# Side-chain swaps in a nanobody against an acidic, loop-rich surface

The site on this D-fructose-6-phosphate amidotransferase from Chloroflexota mixed acidic side chains, hydrophobic groups and exposed backbone. A binder had to cover the greasy parts without burying polar groups unpaired.

Target, possibly a single domain of the protein: MSAYVIAFMQITDHEKYETYKAQVPETIALYDGEYLARGGDIETIEGDFLPERGILLKFPTLKRAKEWISSEEYKEPKKIRHNSAISNVILLDGI

Starting nanobody: QVQLQESGGGLVEAGGSLRLSCLGSGLTDSILMMGWFRQAPGKEREFVASISWKSGSTNYADSVKGRFTISRDNAKNTVYLQMSSLKPEDTAVYYCAGSSGLRPSVWGQGTQVTVSS

Computed backbone of the complex, before any changes:
Amino acid sequence: MSAYVIAFMQITDHEKYETYKAQVPETIALYDGEYLARGGDIETIEGDFLPERGILLKFPTLKRAKEWISSEEYKEPKKIRHNSAISNVILLDGI
Amino acid sequence: QVQLQESGGGLVEAGGSLRLSCLGSGLTDSILMMGWFRQAPGKEREFVASISWKSGSTNYADSVKGRFTISRDNAKNTVYLQMSSLKPEDTAVYYCAGSSGLRPSVWGQGTQVTVSS
């Protein structure tokens, strides 16, 4: 029913990334998404992951999340992110 | 190629302090996160601390918060781990790691830290 976007960032250009952080929330809101975590402290409990920044988003459905990912509203913010961070982004189907 | 070399390990009394250094050679703009991990005999390697190479932002394992401090000196291509209030449970081989993605792409050889009671 709900869907979750999990993203980890290694930021390559912090100034440019700040412009992404400023623009992206409104695109998420247009697709009924919400932040559940946004750049809080990270502790690696097991394994050797070494992320700099973590994001957790909740969307009402998997379809809605996919619509946001490919949306015109997200297109320019996505380009900024691609030019300012190495990202690992996954989409999880929820319960 | 990126290479990492740890130093500063040794024997220290409980309650004491020690500073580990991790010297990088061949570091490129692609290394974005640096960190320390540790492994005690018979245990899995565990995360200790990490630092963003560019911003200096840090993360710590709960077991070391308030006792250990990670820092970096970009001009010297060096990451440090200042350890204080050391406990026997901190005894381990400490590894420096560098990452361009989520997982480390380069590891040091490790330096032994032994905390005696």

All structures and all gains, losses and neutral effects reported here were computational estimates, not measurements. Numbering is sequential along each chain rather than by an antibody scheme. Each trial modified the best design so far, called the parent. Swapped residues belong to the binder, and the residues they touch to the target.

## The hydrophobic center and its borders

Trial 1 combined M33->R in CDR1, N59->M in CDR2 and P104->Y in CDR3. M33 had rested on target L50 and E52, P104 on D48 and L50, and N59 had hydrogen-bonded to the I42 backbone. Predicted affinity fell steeply. No reliable complex emerged, perhaps because charge and bulk crowded target L50.

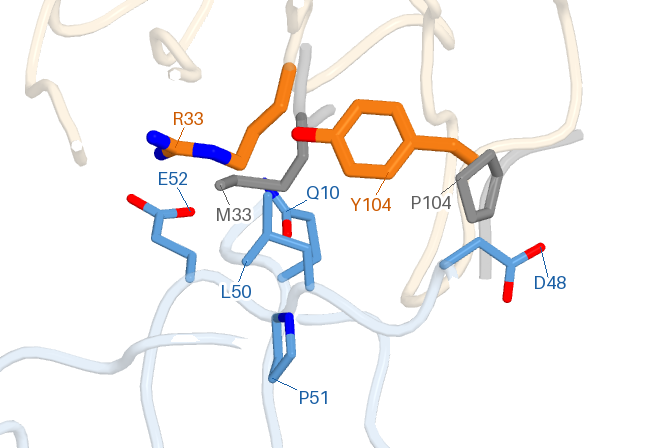
M33->R and P104->Y near target D48, L50 and E52, with old side chains gray, new ones orange and target residues blue. These views use one predicted model apiece and draw its polar contacts as dashes; the text follows the consensus of the predictions, so the two can differ.

Trial 2 paired S52->N with P104->V. Binder S52 had hydrogen-bonded to target E52, while P104 lay against D48 and L50. In the model, binding persisted about unchanged, and the parent stayed. N52 kept the E52 bond and reached the I11 backbone, and V104 bonded backbone to backbone with D48, using an amide hydrogen that proline lacks. Losses elsewhere, including binder F37's contact with target D48, may have offset these gains.

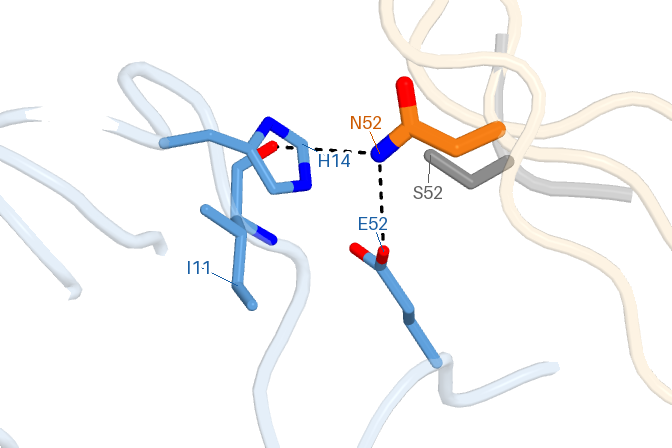
S52->N beside target I11, H14 and E52.

Trial 3 introduced L32->V and L102->I. L32 had touched Q10, T12 and I86, while L102 met F8, P51 and N88 and bonded to the L50 backbone. The pair helped predicted binding and was carried forward. V32 contacted Q10 and I11, and I102 kept its predecessor's contacts except N88. Binder R103 lost its salt bridge to target D48, so the contacts did not readily explain the gain.

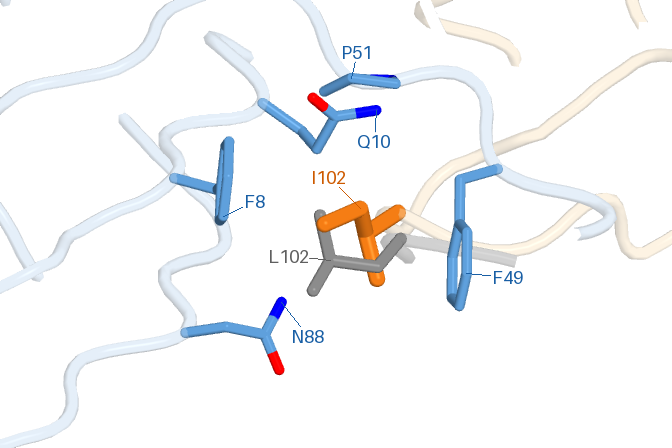
L102->I among target F8, Q10, F49, P51 and N88.

## CDR2 and the start of CDR3

Trial 4 made K54->G and S99->L. K54 had hydrogen-bonded to the T12 backbone and leaned on H14, whereas S99 only grazed Q10 and L50. The variant was expected to associate far less readily than the parent. Its placement was uncertain, possibly because glycine removed the lysine's bond or leucine needed too much room.

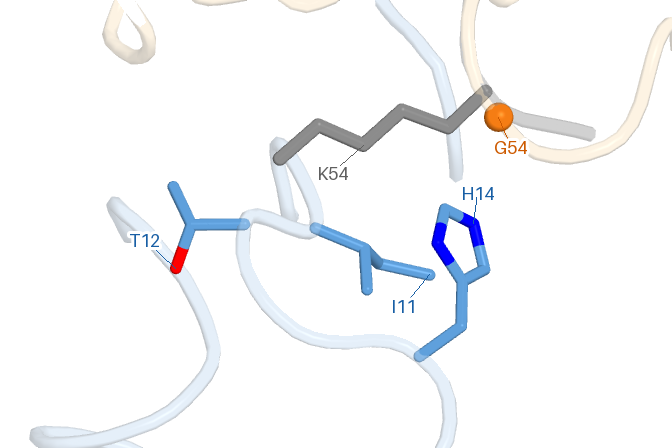
K54->G overlaid on the parent's pose, near target I11, T12 and H14.

Trial 5 combined K54->I with S55->A, replacing the lysine bonded to T12 and a serine that brushed H14 and E52. The modelled binder held the target less firmly and was set aside. I54 only skimmed I11 and T12, A55 remained marginal, and binder M33 lost contact with target L50. Isoleucine's side chain cannot donate a hydrogen bond, which probably contributed.

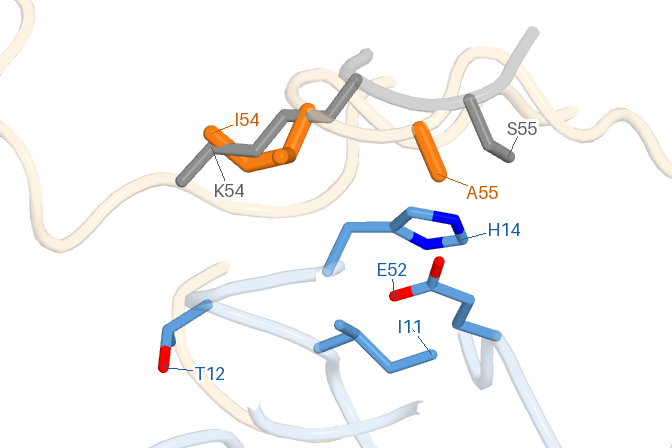
K54->I and S55->A near target I11, T12, H14 and E52.

Trial 6 applied S55->P, N59->S and S100->D. N59 had bonded to the I42 backbone, S55 had brushed H14 and E52, and S100 had lightly touched Q10 and I86. Against the parent, computed binding was far inferior. No dependable pose was found. Proline could have distorted CDR2, serine may have fallen short of I42, and aspartate added negative charge against an acidic target.

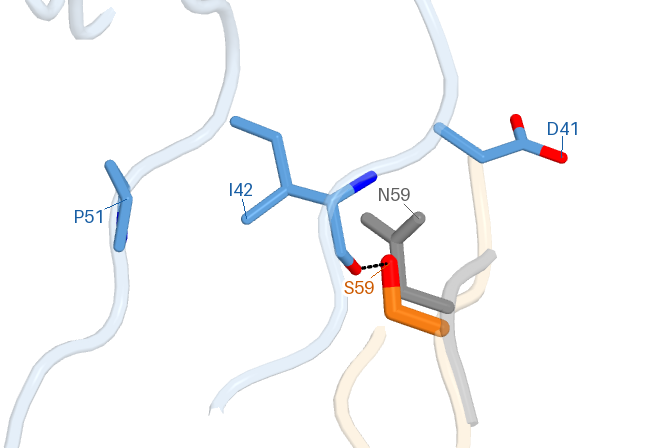
N59->S near target D41, I42 and P51.

Trial 7 placed tyrosines through S52->Y and P104->Y, at the binder's hydrogen bond to target E52 and its contact with D48 and L50. Predicted affinity dropped sharply. The complex could not be modelled confidently, suggesting that at least one position lacked room for an aromatic ring.

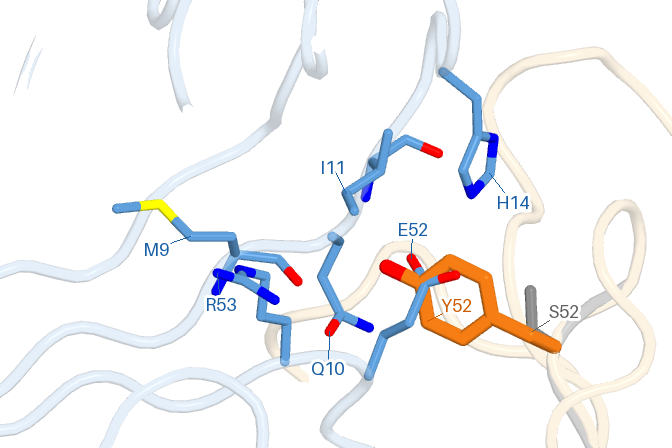
S52->Y overlaid on the parent's pose, near target Q10, I11, H14 and E52.

Trial 8 changed neighbors in CDR3 with S100->G and G101->F. S100 had scarcely met Q10 and I86, and the G101 backbone had hydrogen-bonded to Q10. The model indicated much weaker binding. With no settled pose, one possible explanation was that the close backbone approach to Q10 left no space for phenylalanine.

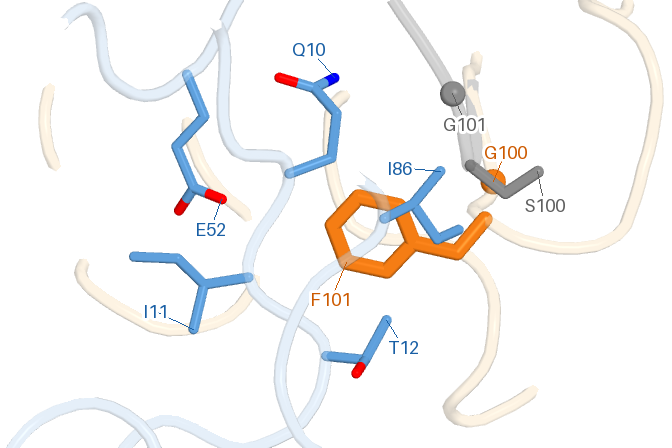
S100->G and G101->F overlaid on the parent's pose, near target Q10, T12 and I86.

Trial 9 used K54->L and S99->V, replacing the lysine at T12 and H14 and the serine near Q10 and L50. The swaps severely hindered predicted binding. No credible complex formed. As in trial 4, loss of the lysine coincided with a bulkier residue 99, so their effects could not be separated.

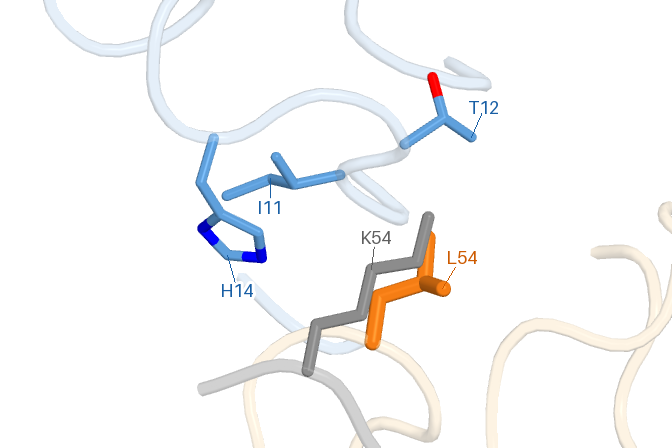
K54->L near target I11, T12 and H14.

Trial 10 combined S52->L, S55->H and I102->H. Binder S52 had bonded to target E52, S55 sat at the rim by H14, and I102 covered F8 and P51. The variant was predicted to associate much less readily. Its pose was unresolved. Leucine could not replace the serine's hydrogen bond, and polar histidine probably suited the F8 and P51 surface poorly.

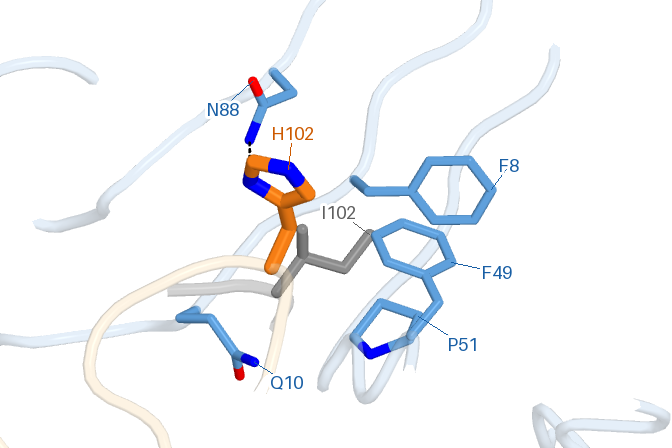
I102->H among target F8, Q10, F49, P51 and N88.

Trial 11 made S50->N and S52->T. Binder S50 had grazed target L50, and binder S52 had bonded to target E52. The computed hold on the target was far less firm. No trustworthy pose resulted, although threonine retained a hydroxyl. Its branching, or a larger polar group beside target L50, may have fitted badly.

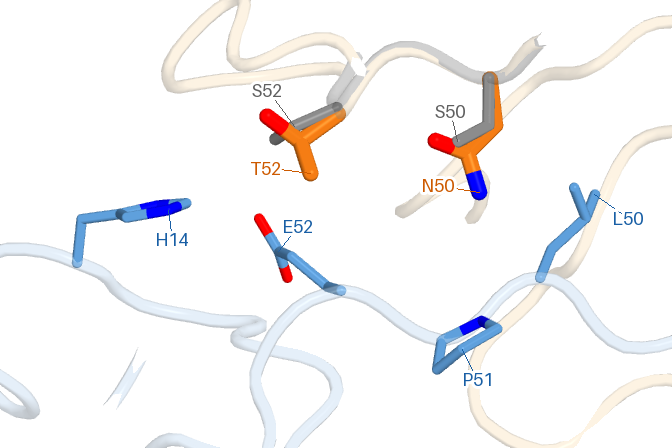
S50->N and S52->T overlaid on the parent's pose, near target L50, P51 and E52.

## CDR3 and the acidic loop

Trial 12 introduced S99->A and S100->R. Both serines had made only glancing contacts, S99 with Q10 and L50 and S100 with Q10 and I86. Predicted binding was superior, and this variant became the parent. A99 settled against L50 and R100 against I86, while binder M33 reached target P51 and binder I102 reached Q10. Alanine probably supplied a nonpolar contact without the bulk of leucine or valine.

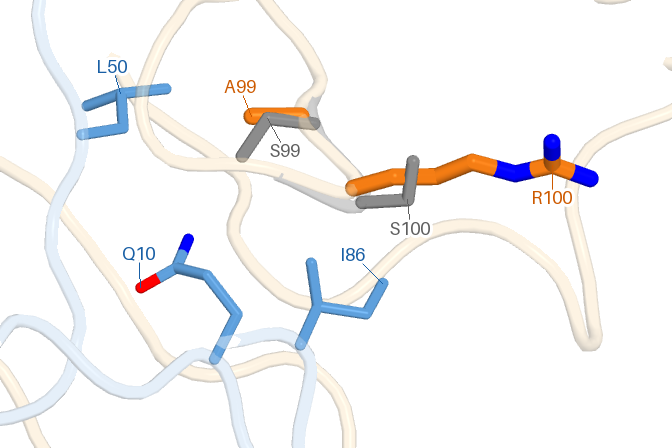
S99->A and S100->R near target Q10, L50 and I86.

Trial 13 combined V32->K, R103->I and P104->V. V32 had touched Q10, R103 had lain on F49, and P104 on D48 and L50. Predicted affinity decreased greatly. The new residues kept those contacts and V104 added a backbone bond to D48, though binder I102 lost target F49. These changes hardly explained so large a fall, but valine's tolerance in trial 2 pointed toward the other swaps.

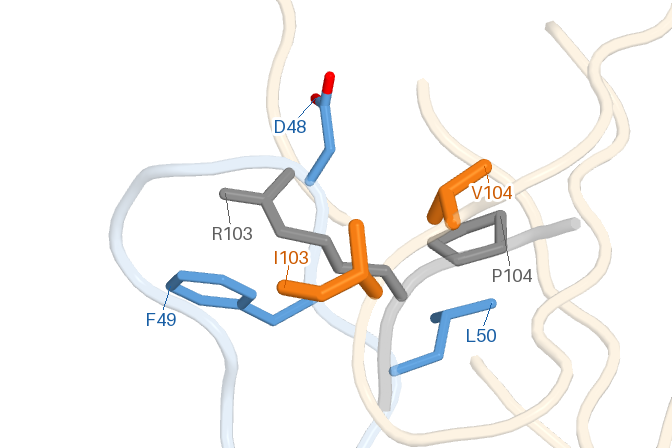
R103->I and P104->V beside target D48, F49 and L50.

Trial 14 applied G35->L, S55->T and R100->P. G35 had been close to L50, S55 to H14 and E52, and R100 had rested on I86. Modelled binding weakened drastically. No pose was convincing, perhaps because leucine crowded the center or proline bent CDR3.

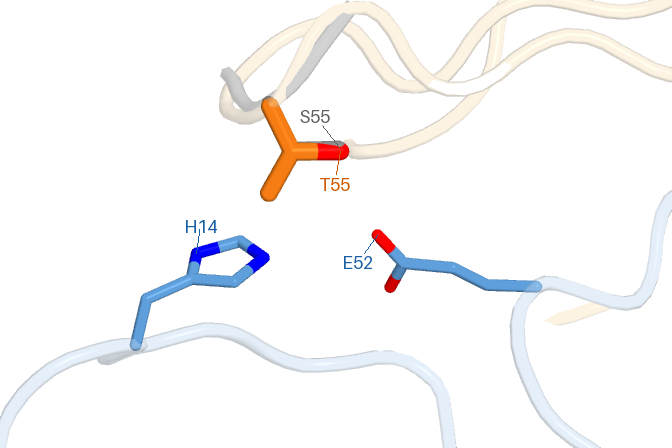
S55->T overlaid on the parent's pose, near target H14 and E52.

Trial 15 made S57->R, N59->Y and P104->A. S57 had no stable contact, N59 bonded to the I42 backbone, and P104 touched D48 and L50. Together the swaps helped predicted binding and were kept. R57 hydrogen-bonded to the G39 and G40 backbone, Y59 lay against I42 and E52 and bonded to the E52 backbone, and A104 paired with the D48 backbone. Binder K65 also gained a salt bridge to target D41. These polar links plausibly outweighed the packing lost elsewhere.

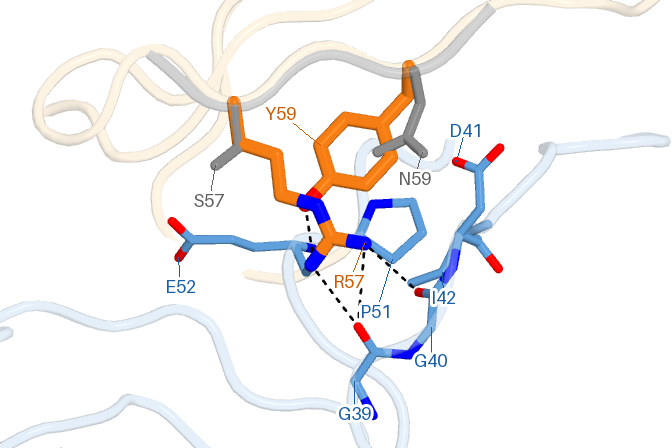
S57->R and N59->Y near target G39, G40, I42 and E52.

Trial 16 paired R100->S with A104->V. R100 had contacted I86, and A104 had touched D48 and bonded to its backbone. The variant was expected to associate about as readily as the parent, which was retained. S100 only brushed Q10 and I86, while V104 kept the backbone bond and added contact with L50. The effects may have cancelled, or both may have been small.

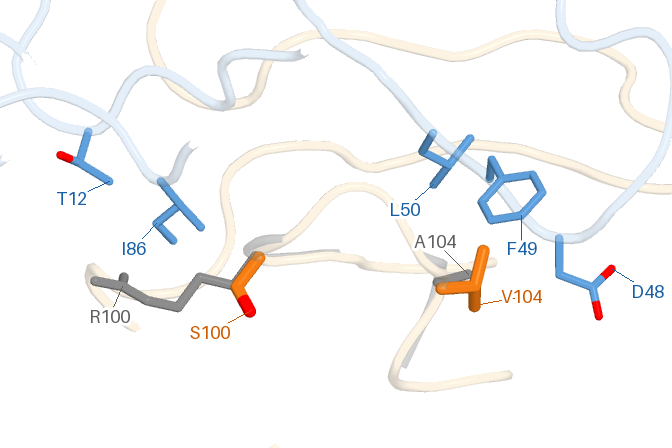
R100->S and A104->V near target D48, L50 and I86.

## The whole interface

The best design came from trial 15 and carried L32->V, S57->R, N59->Y, S99->A, S100->R, L102->I and P104->A. Its modelled interface was confident, and its predicted binding was far better than that of the starting nanobody.

Final sequence: QVQLQESGGGLVEAGGSLRLSCLGSGLTDSIVMMGWFRQAPGKEREFVASISWKSGRTYYADSVKGRFTISRDNAKNTVYLQMSSLKPEDTAVYYCAGARGIRASVWGQGTQVTVSS

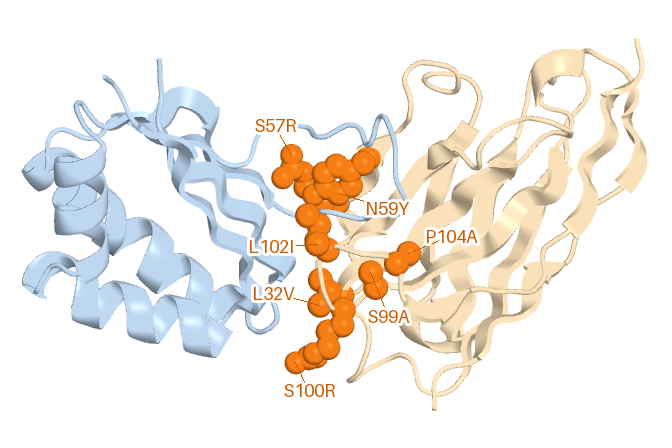
The final complex, with the target pale blue, the binder pale orange and side chains that differ from the start as orange spheres.

The predictions favored a close nonpolar fit around target L50, supplied by binder M33, F37, F47 and A99, with I102 covering target F8, F49 and P51. Binder G101, I102 and A104 made backbone bonds to target Q10, L50 and D48. Position 104 accepted alanine or valine, and compact V32 sat against target Q10.

Around this center, the models favored hydrogen-bond donors. Binder K54, R57 and Y59 reached target backbone, and a small polar residue at binder position 52, serine or asparagine, met target E52. Binder R45 and K65 paired with target D48 and D41, whereas arginine at position 100 appeared replaceable.

Variants were predicted to fare worse when they lost binder K54, put bulky groups at 35, 52, 99, 101 or 104, placed charge at 32 or 33, or added proline at 55 or 100. Because every trial combined swaps, these preferences remained inferences from grouped changes.